Designing a minibinder against a bacterial Fic family protein

The binder covered a mostly helical surface of the Fic protein, lined with leucines and phenylalanines and bordered by a few charged side chains. The starting design was an 80-residue chain with four helices, the third lying across this surface. All structures and outcomes here were computed rather than measured, so any effect on binding is a prediction that may be mistaken.

Target sequence: MTNHVEAFDHNGKSLGVIFETASPFDTPKDMAALLTWTRMQLKEKELHPLLTISVFIVHFLAIHPFQDGNGRLSRVLTNLLLLKTGYLYVPYSSLESVIEKNKDNYYLALRRTQSSFKFEHPDYTPWLTFFLKTLDAQKEMLARKIERENVFTKLPRLSRQVIKSN

Starting design: MLFSLFSKESIEIIINGDEEEISKFFKEIVEEVLENLKKKDKPKREDLEFAKALALFGFIFGYPEAGQEILDIVREYEKK

Predicted complex (target, then binder):
């Protein structure tokens, strides 16, 4: 009943059978294709890394390969991918917090882009726009955190405590 | 916060390490994750989600055997 799915690197060399009889994904063929495409894009750098990551995430959530936790998993993976591709601010700010504060726009952007997958030319603009705004908000949160700590460094110890009670 | 779980040294390797350093780091993290999963009767949801993310990261960056091993173990725990 199940078929094996084989992954390939950017040279076409087989990476082996990813899924055999008991695939860990609900949609193993779609996931193998997405993972392969993402790997090739990040190695070849034909697309900007942010675009590649954005496309990976919106497709991952549409494929929904696990029974539960795909949303939280996608945010963990987004942070790992951003860090690996050189967005060094990621460990010092909360992507999850930014998304939670903007959850309606998050779901709307996903739905608008994912509903376009049935067309010959999918529209990634709604999701990419949200994704980029989310990254900008992360950077802004980090900048405010650094500024707040500089204020604490410059103030007397007692005054620092009063300011933090806010 | 998700990245509050990584040590400063781990973050440095991810950002600045060469391919060999990152490969060694990834193998060490995979082994740590697998060992921690095997110790627990009922791993937390967050542990399983992190393991899955690490597996997908492995597939993307050229560690498919480790990625598959993680997913196979996670699948067994989720059957329980």
């Amino acid at each position: 009943m199940t078929n094996h799915v084989e992954a390939f690197d950017h040279n076409g060399k087989s990476l082996g059978v990813i899924f055999e009889t008991a695939s860990p994904f609900d949609t193993p063929k779609d996931m193998a294709a997405l993972l392969t495409w993402t790997r090739m894009q990040l190695k070849e750098k034909e697309l900007h890394p942010l675009l590649t990551i954005s496309v990976f995430i919106v497709h991952f959530l549409a494929i929904h390969p696990f029974q539960d936790g795909n949303g939280r998993l996608s945010r963990v993976l987004t942070n790992l991918l951003l860090l690996k591709t050189g967005y060094l601010y990621v460990p010092y700010s909360s992507l999850e917090s930014v998304i939670e504060k903007n959850k309606d726009n998050y779901y709307l952007a996903l739905r608008r882009t994912q509903s376009s997958f049935k067309f010959e030319h999918p529209d990634y603009t709604p999701w990419l726009t949200f994704f980029l705004k989310t990254l900008d908000a992360q950077k802004e949160m980090l900048a405010r955190k650094i500024e707040r700590e500089n204020v604490f460094t410059k103030l007397p110890r007692l005054s620092r405590q009063v300011i933090k009670s806010n | 916060m998700l990245f509050s779980l990584f040590s400063k040294e781990s973050i440095e390797i991810i950002i600045n390490g060469d391919e060999e350093e990152i490969s060694k780091f990834f193998k060490e993290i995979v082994e740590e994750v697998l060992e921690n999963l095997k110790k627990k009767d009922k791993p937390k949801r967050e542990d399983l989600e992190f393991a899955k993310a690490l597996a997908l990261f492995g597939f993307i960056f050229g560690y498919p055997e480790a990625g598959q091993e993680i997913l196979d173990i996670v699948r067994e725990y989720e059957k329980k």

Mutations are always in the binder. Each design was made from, and compared with, the best one so far, called the working design.

1. Phe3→Gly + Ile15→Val + Lys52→Phe + Leu56→Lys was far inferior by the score, and the complex could not be modelled reliably. Binder Leu56 had sat among the target's Phe25, Leu35, Phe60 and Leu77, where burying a lysine charge would probably be costly. The other three mutations also altered interface residues, so the cause remained uncertain.

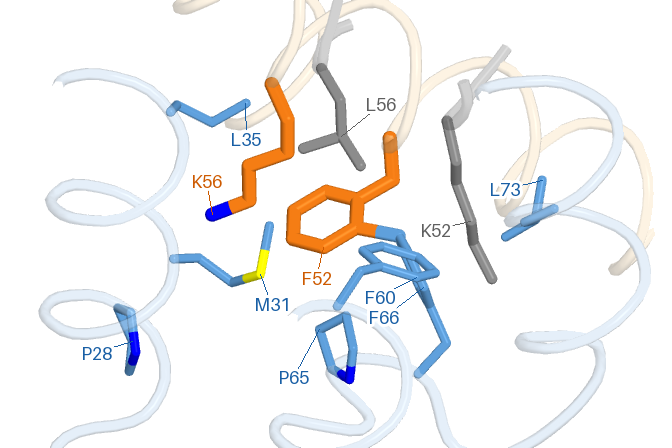
Leu56→Lys and Lys52→Phe near target Leu35, Phe60, Phe66 and Leu73, with old side chains gray, new ones orange and target residues blue. Throughout, dashed lines are the polar contacts of just the one model drawn; some don't hold up in repeat predictions, and the text doesn't count them.

2. Ile11→Ala + Glu49→Asp was level with the working design by the score and was not kept. The shorter acid in helix 3 preserved the salt bridge to target Arg72, suggesting that charge mattered more there than length. In helix 1, Ala11 gave up target Pro91 and only grazed Leu88, while binder Lys52 gained a hydrogen bond to the backbone of target Asp68.

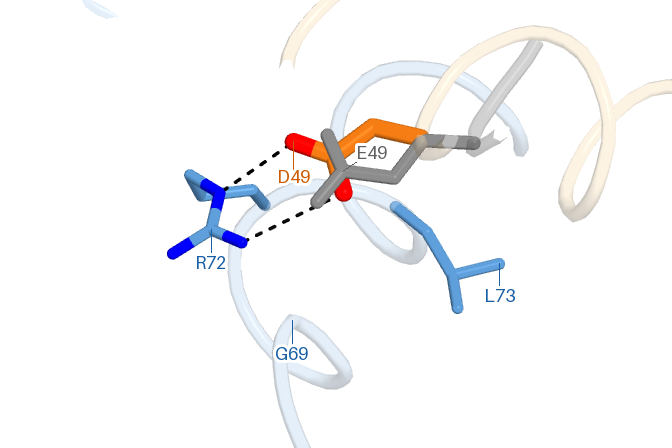
Glu49→Asp beside target Gly69, Arg72 and Leu73.

3. Lys52→Met + Phe59→Thr proved far inferior by the score. Both helix 3 positions kept their target partners, Phe66 and Leu73 for Met52 and Leu35 for Thr59, so the contacts alone did not explain the drop. Threonine offers much less nonpolar surface than a phenyl ring, and methionine lacks lysine's charged tip; either could have mattered.

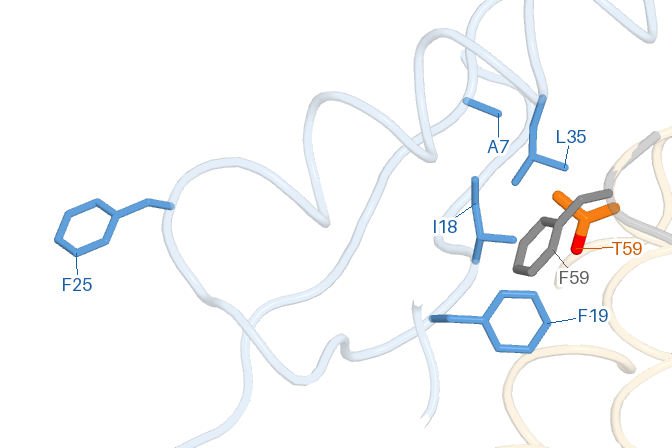
Phe59→Thr with target Phe19, Phe25 and Leu35.

4. Leu2→Ala + Ile22→Trp + Ala53→Gln + Gln68→Arg fell far below the working design by the score and gave no dependable binding mode. Binder Ala53 had nestled against target Leu73, Val76 and Leu77, a spot likely too tight and greasy for glutamine. Adding bulk at position 22, next to target Lys84, may also have contributed.

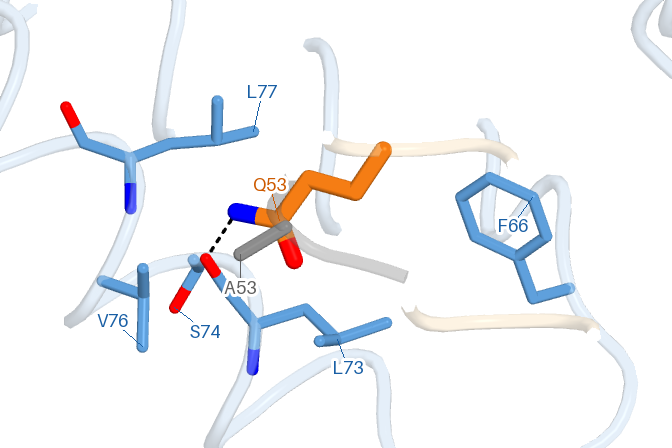
Ala53→Gln among target Leu73, Val76 and Leu77.

5. Ile22→Leu + Asp41→Glu + Phe57→Leu + Phe61→Leu was superior by the score and became the working design. At the end of helix 3, Leu57 kept target Leu80 but released Lys84, while Leu61 kept Lys84 but released Leu42 and Leu81. Leu22 only brushed target Lys84, and Glu41 had no lasting partner. The binder shifted, and its Ile14 backbone formed a hydrogen bond to target Lys84. Replacing two rings with smaller side chains may have let the helix seat better, though no mutation was tested alone.

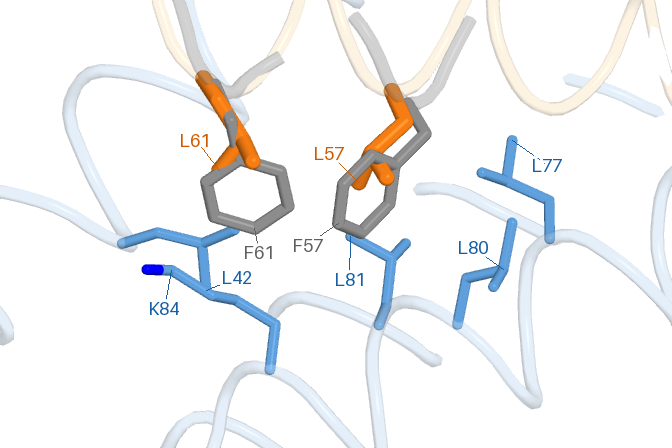
Phe57→Leu and Phe61→Leu facing target Leu42, Leu80, Leu81 and Lys84.

6. With Ile14→Val + Lys52→Tyr + Ile60→Leu + Arg75→Lys, the design was far inferior by the score and could not be placed on the target with confidence. Binder Ile60 had fitted against target Leu35, Thr38, Phe56 and Leu81, and leucine branches differently. A ring at position 52 might also have crowded target Phe66 and Leu73, but without a reliable structure both explanations were guesses.

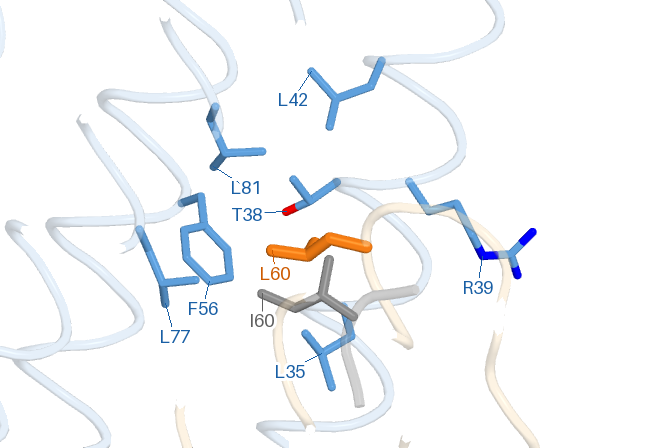
Ile60→Leu surrounded by target Leu35, Thr38, Phe56 and Leu81.

7. Ile15→Met + Leu57→Met came out inferior by the score. Met15 retained target Leu83 and Leu88, and Met57 reached beyond Leu80 to Leu77 and Leu81. However, binder Ala53 lost target Leu73. The longer, more flexible side chains may have gained their reach at the expense of the fit in mid-helix 3.

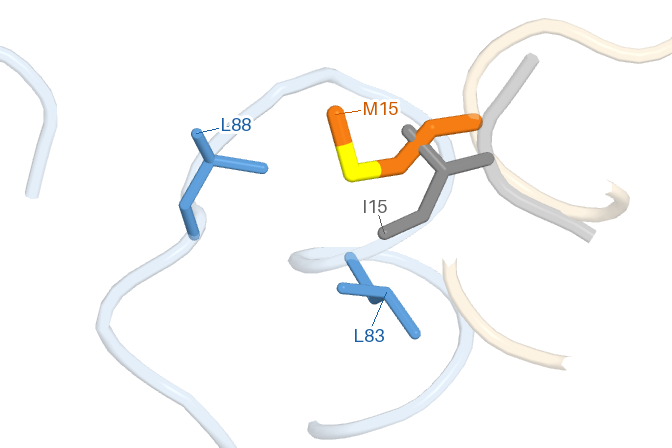
Ile15→Met next to target Leu83 and Leu88.

8. Phe6→Tyr + Asn36→Lys + Phe59→Glu + Tyr77→Phe gave a design far inferior by the score. Tyr6, in the N-terminal loop, left target Leu80 and merely skimmed Asn79. Glu59 made a backbone hydrogen bond to target Arg39 but put a charge beside Leu35, probably a poor substitute for a ring. Binder positions 36 and 77 stayed off the interface. The binder moved, and its Ala53 again lost target Leu73.

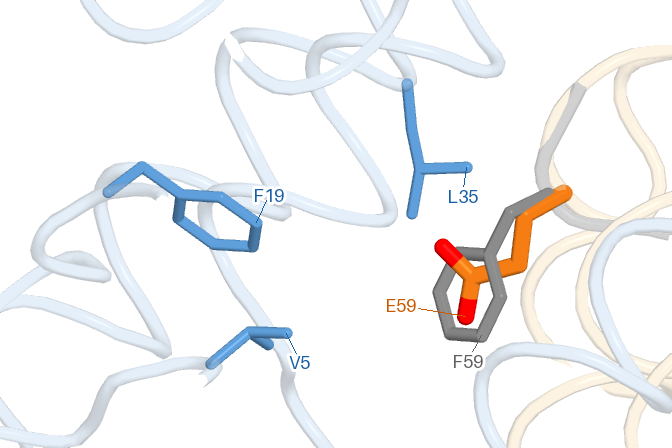
Phe59→Glu near target Val5, Phe19 and Leu35.

9. Ile15→Ala + Glu76→Lys was superior by the score, and both mutations were carried forward. Ala15 kept target Leu83 and let go of Leu88. As the binder resettled, its Ile11 met target Pro91 and its Ile14 met Leu83, although the Phe6 contact with target Leu80 and the hydrogen bond to Lys84 disappeared. A small residue may have let helix 1 lie more comfortably. Lys76 had no steady target partner, but its reversed charge could still have played a part.

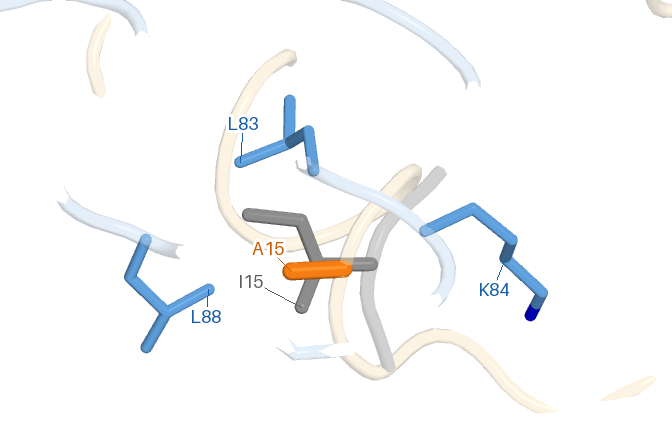
Ile15→Ala beside target Leu83, Lys84 and Leu88.

10. Leu5→Ile + Leu56→Phe + Gln68→Arg + Leu71→Arg was inferior by the score. The new ring at position 56 traded target Phe25 for Met31 and Phe66, while binder Ala53 lost target Leu73, perhaps through crowding. In helix 4, Arg71 abandoned the nonpolar patch of target Pro24, Phe25 and Phe66 that leucine had covered. Neither Ile5 nor Arg68 engaged the target consistently.

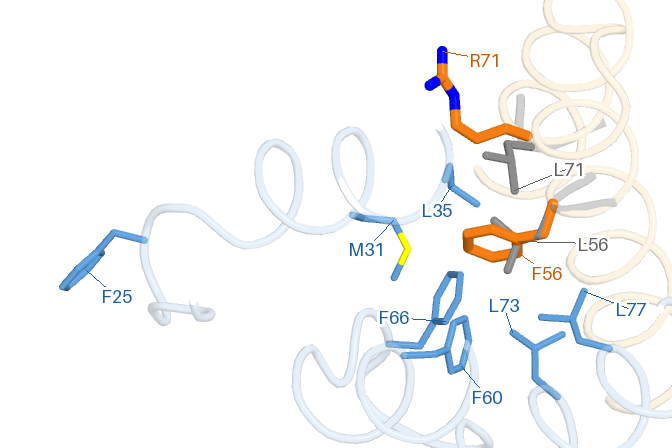
Leu56→Phe and Leu71→Arg with target Phe25, Met31, Leu35, Phe60 and Phe66.

11. Leu22→Tyr + Glu46→Met + Ile60→Leu + Gln68→Asn also ranked as inferior by the score. Tyr22, in helix 2, lay against target Lys84 and hydrogen-bonded to it, Leu60 kept isoleucine's partners, and binder Phe6 regained target Leu80. Met46 had no steady partner, and Asn68 lost only faint contacts with target Val17 and Glu20. Little in these contacts accounted for the decline.

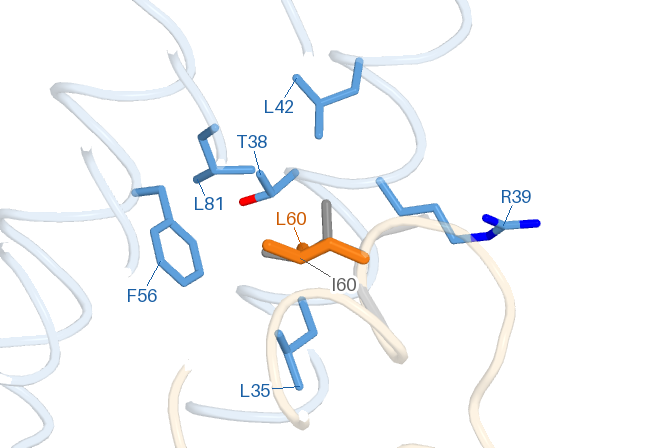
Ile60→Leu amid target Leu35, Thr38, Phe56 and Leu81.

12. Gly62→Tyr + Gln68→Trp left the design far inferior by the score. Neither ring found a stable place on the target. The binder shifted, its Phe3 picking up target Val90 and Pro91, while its Ala53 lost target Leu73 and its Leu71 lost target Phe25. Gly62 lay in the turn between helices 3 and 4, which may have needed glycine's backbone freedom.

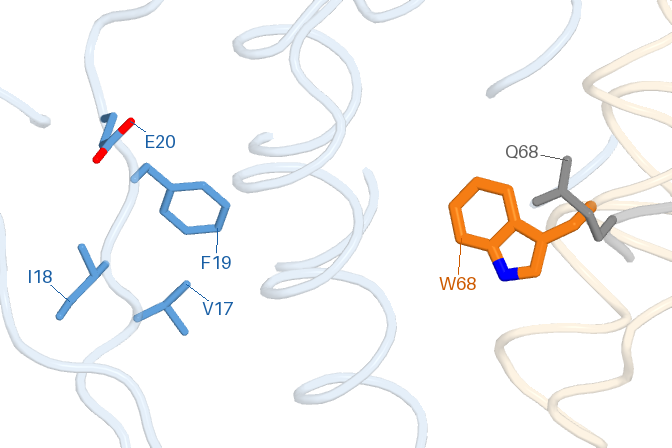
Gln68→Trp near target Val17, Ile18, Phe19 and Glu20.

13. Glu46→Gln + Leu56→His + Pro64→Arg + Arg75→Gln was far inferior by the score, with no trustworthy model of the complex. Of the four original residues, only Leu56 had been firmly engaged with the target. Polar histidine, like lysine earlier, probably suited its hydrophobic pocket badly, though removing the proline at the start of helix 4 could also have disturbed the fold.

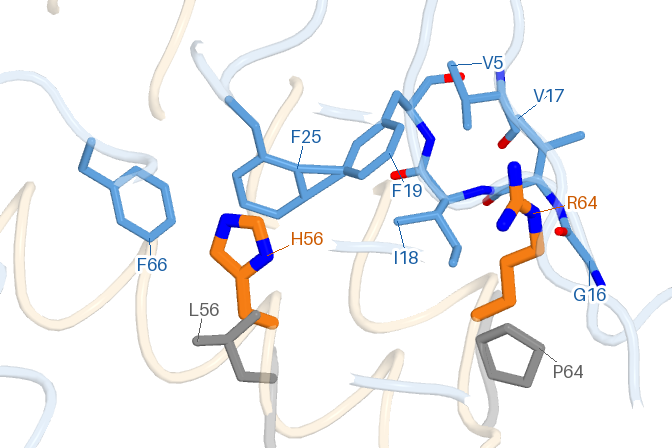
Leu56→His and Pro64→Arg, with the variant laid onto the earlier design's pose, near target Val17, Phe19, Phe25 and Phe66.

14. For Ala15→Trp + Glu49→Phe, the result was far inferior by the score. Trp15 left target Leu83 for Gly86 and Leu88. Phe49 spread over target Arg72, Leu73 and Val76 but could not form a salt bridge, and binder Glu46 paired with Arg72 instead. The binder shifted and its Ala53 lost both target Leu73 and Leu77, suggesting that the added bulk displaced helix 3.

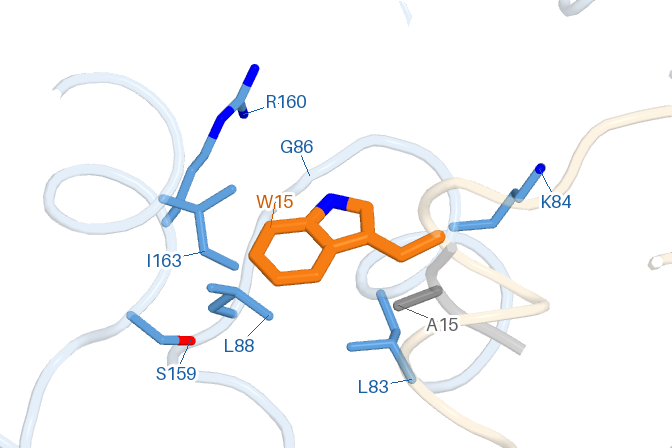
Ala15→Trp with target Leu83, Lys84, Gly86 and Leu88.

15. Lys52→Arg + Leu71→Glu turned out far inferior by the score. Arg52 kept target Phe66 and Leu73, but Glu71 left Pro24, Phe25 and Phe66 for Phe19. In the altered pose, binder Ala15 lost target Leu83 and binder Ala53 lost target Leu73. As with arginine before, a charge at position 71 seemed ill suited to that nonpolar patch.

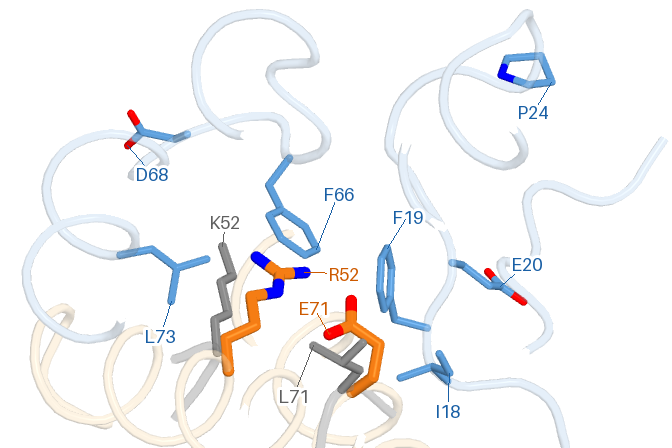
Leu71→Glu and Lys52→Arg near target Phe19, Pro24, Phe66 and Leu73.

16. Ile29→Val + Tyr77→Leu was superior by the score and became the working design. Neither position, in helices 2 and 4 respectively, made steady contact with the target before or after, and binder Ile14 lost its contact with target Lys84. The interface did not explain the gain, which might have come from packing within the binder.

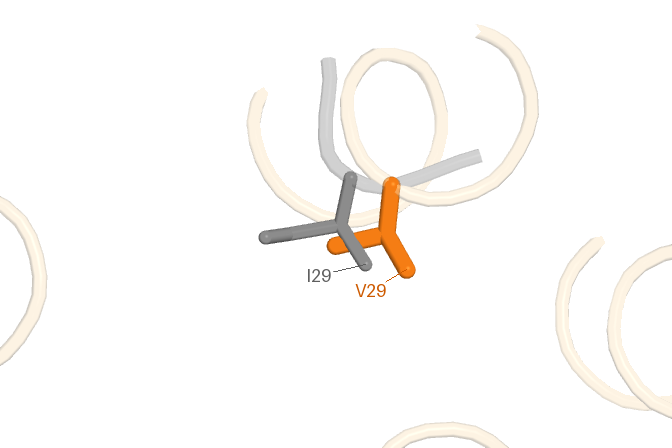
Ile29→Val, with no target residue close enough to be drawn.

17. Glu49→Trp + Leu57→Ala was inferior by the score. Trp49 lay against target Gly69 and Arg72 and hydrogen-bonded to Asp68, while binder Arg45 left the like-charged target Arg72 for a salt bridge with Asp68. These gains apparently did not offset losing the Glu49 salt bridge and shrinking position 57, where alanine scarcely reached target Leu77 and Leu80.

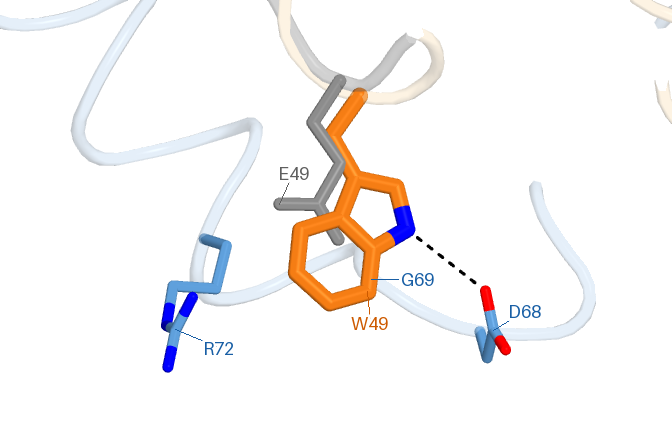
Glu49→Trp beside target Asp68, Gly69 and Arg72.

The best overall was design 16, far superior to the start by the score and with a confidently predicted interface. It carried Ile15→Ala + Ile22→Leu + Ile29→Val + Asp41→Glu + Phe57→Leu + Phe61→Leu + Glu76→Lys + Tyr77→Leu.

Final design: MLFSLFSKESIEIIANGDEEELSKFFKEVVEEVLENLKKKEKPKREDLEFAKALALLGFILGYPEAGQEILDIVRKLEKK

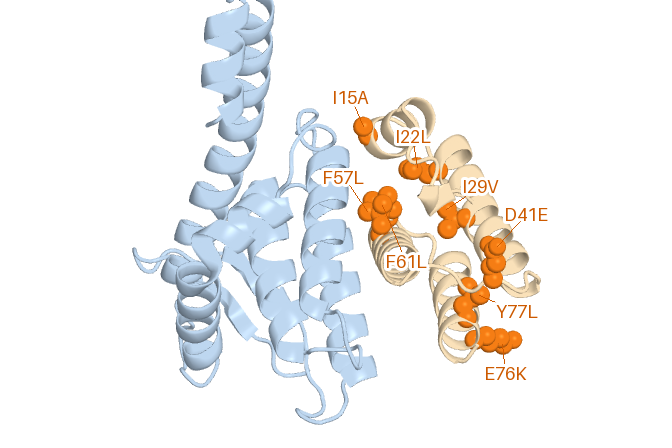
The whole final complex, with the target pale blue, the binder pale orange and side chains that differ from the start as orange spheres.

Because mutations always came in groups, the preference at each position is an inference. The predictions favor a closely fitted, largely nonpolar helix 3: small Ala53 against target Leu73, Val76 and Leu77; Leu56 against Leu35, Phe60 and Leu77; Ile60 against Leu35, Thr38, Phe56 and Leu81; and aromatic Phe59 against Leu35. They favor moderately sized leucines at binder positions 57 and 61, facing target Leu80 and Lys84. Around this core, they favor an acid at binder position 49 for target Arg72, lysine at 52 along target Phe66 and Leu73, leucine at 71 on target Phe66, and alanine at 15 by target Leu83.

They disfavor polar or charged replacements at binder positions 53, 56, 59 and 71, and large rings at 15, 49 and 62. Extra contacts alone did not mean better predicted binding, and every design in which binder Ala53 was seen to lose target Leu73 was inferior by the score.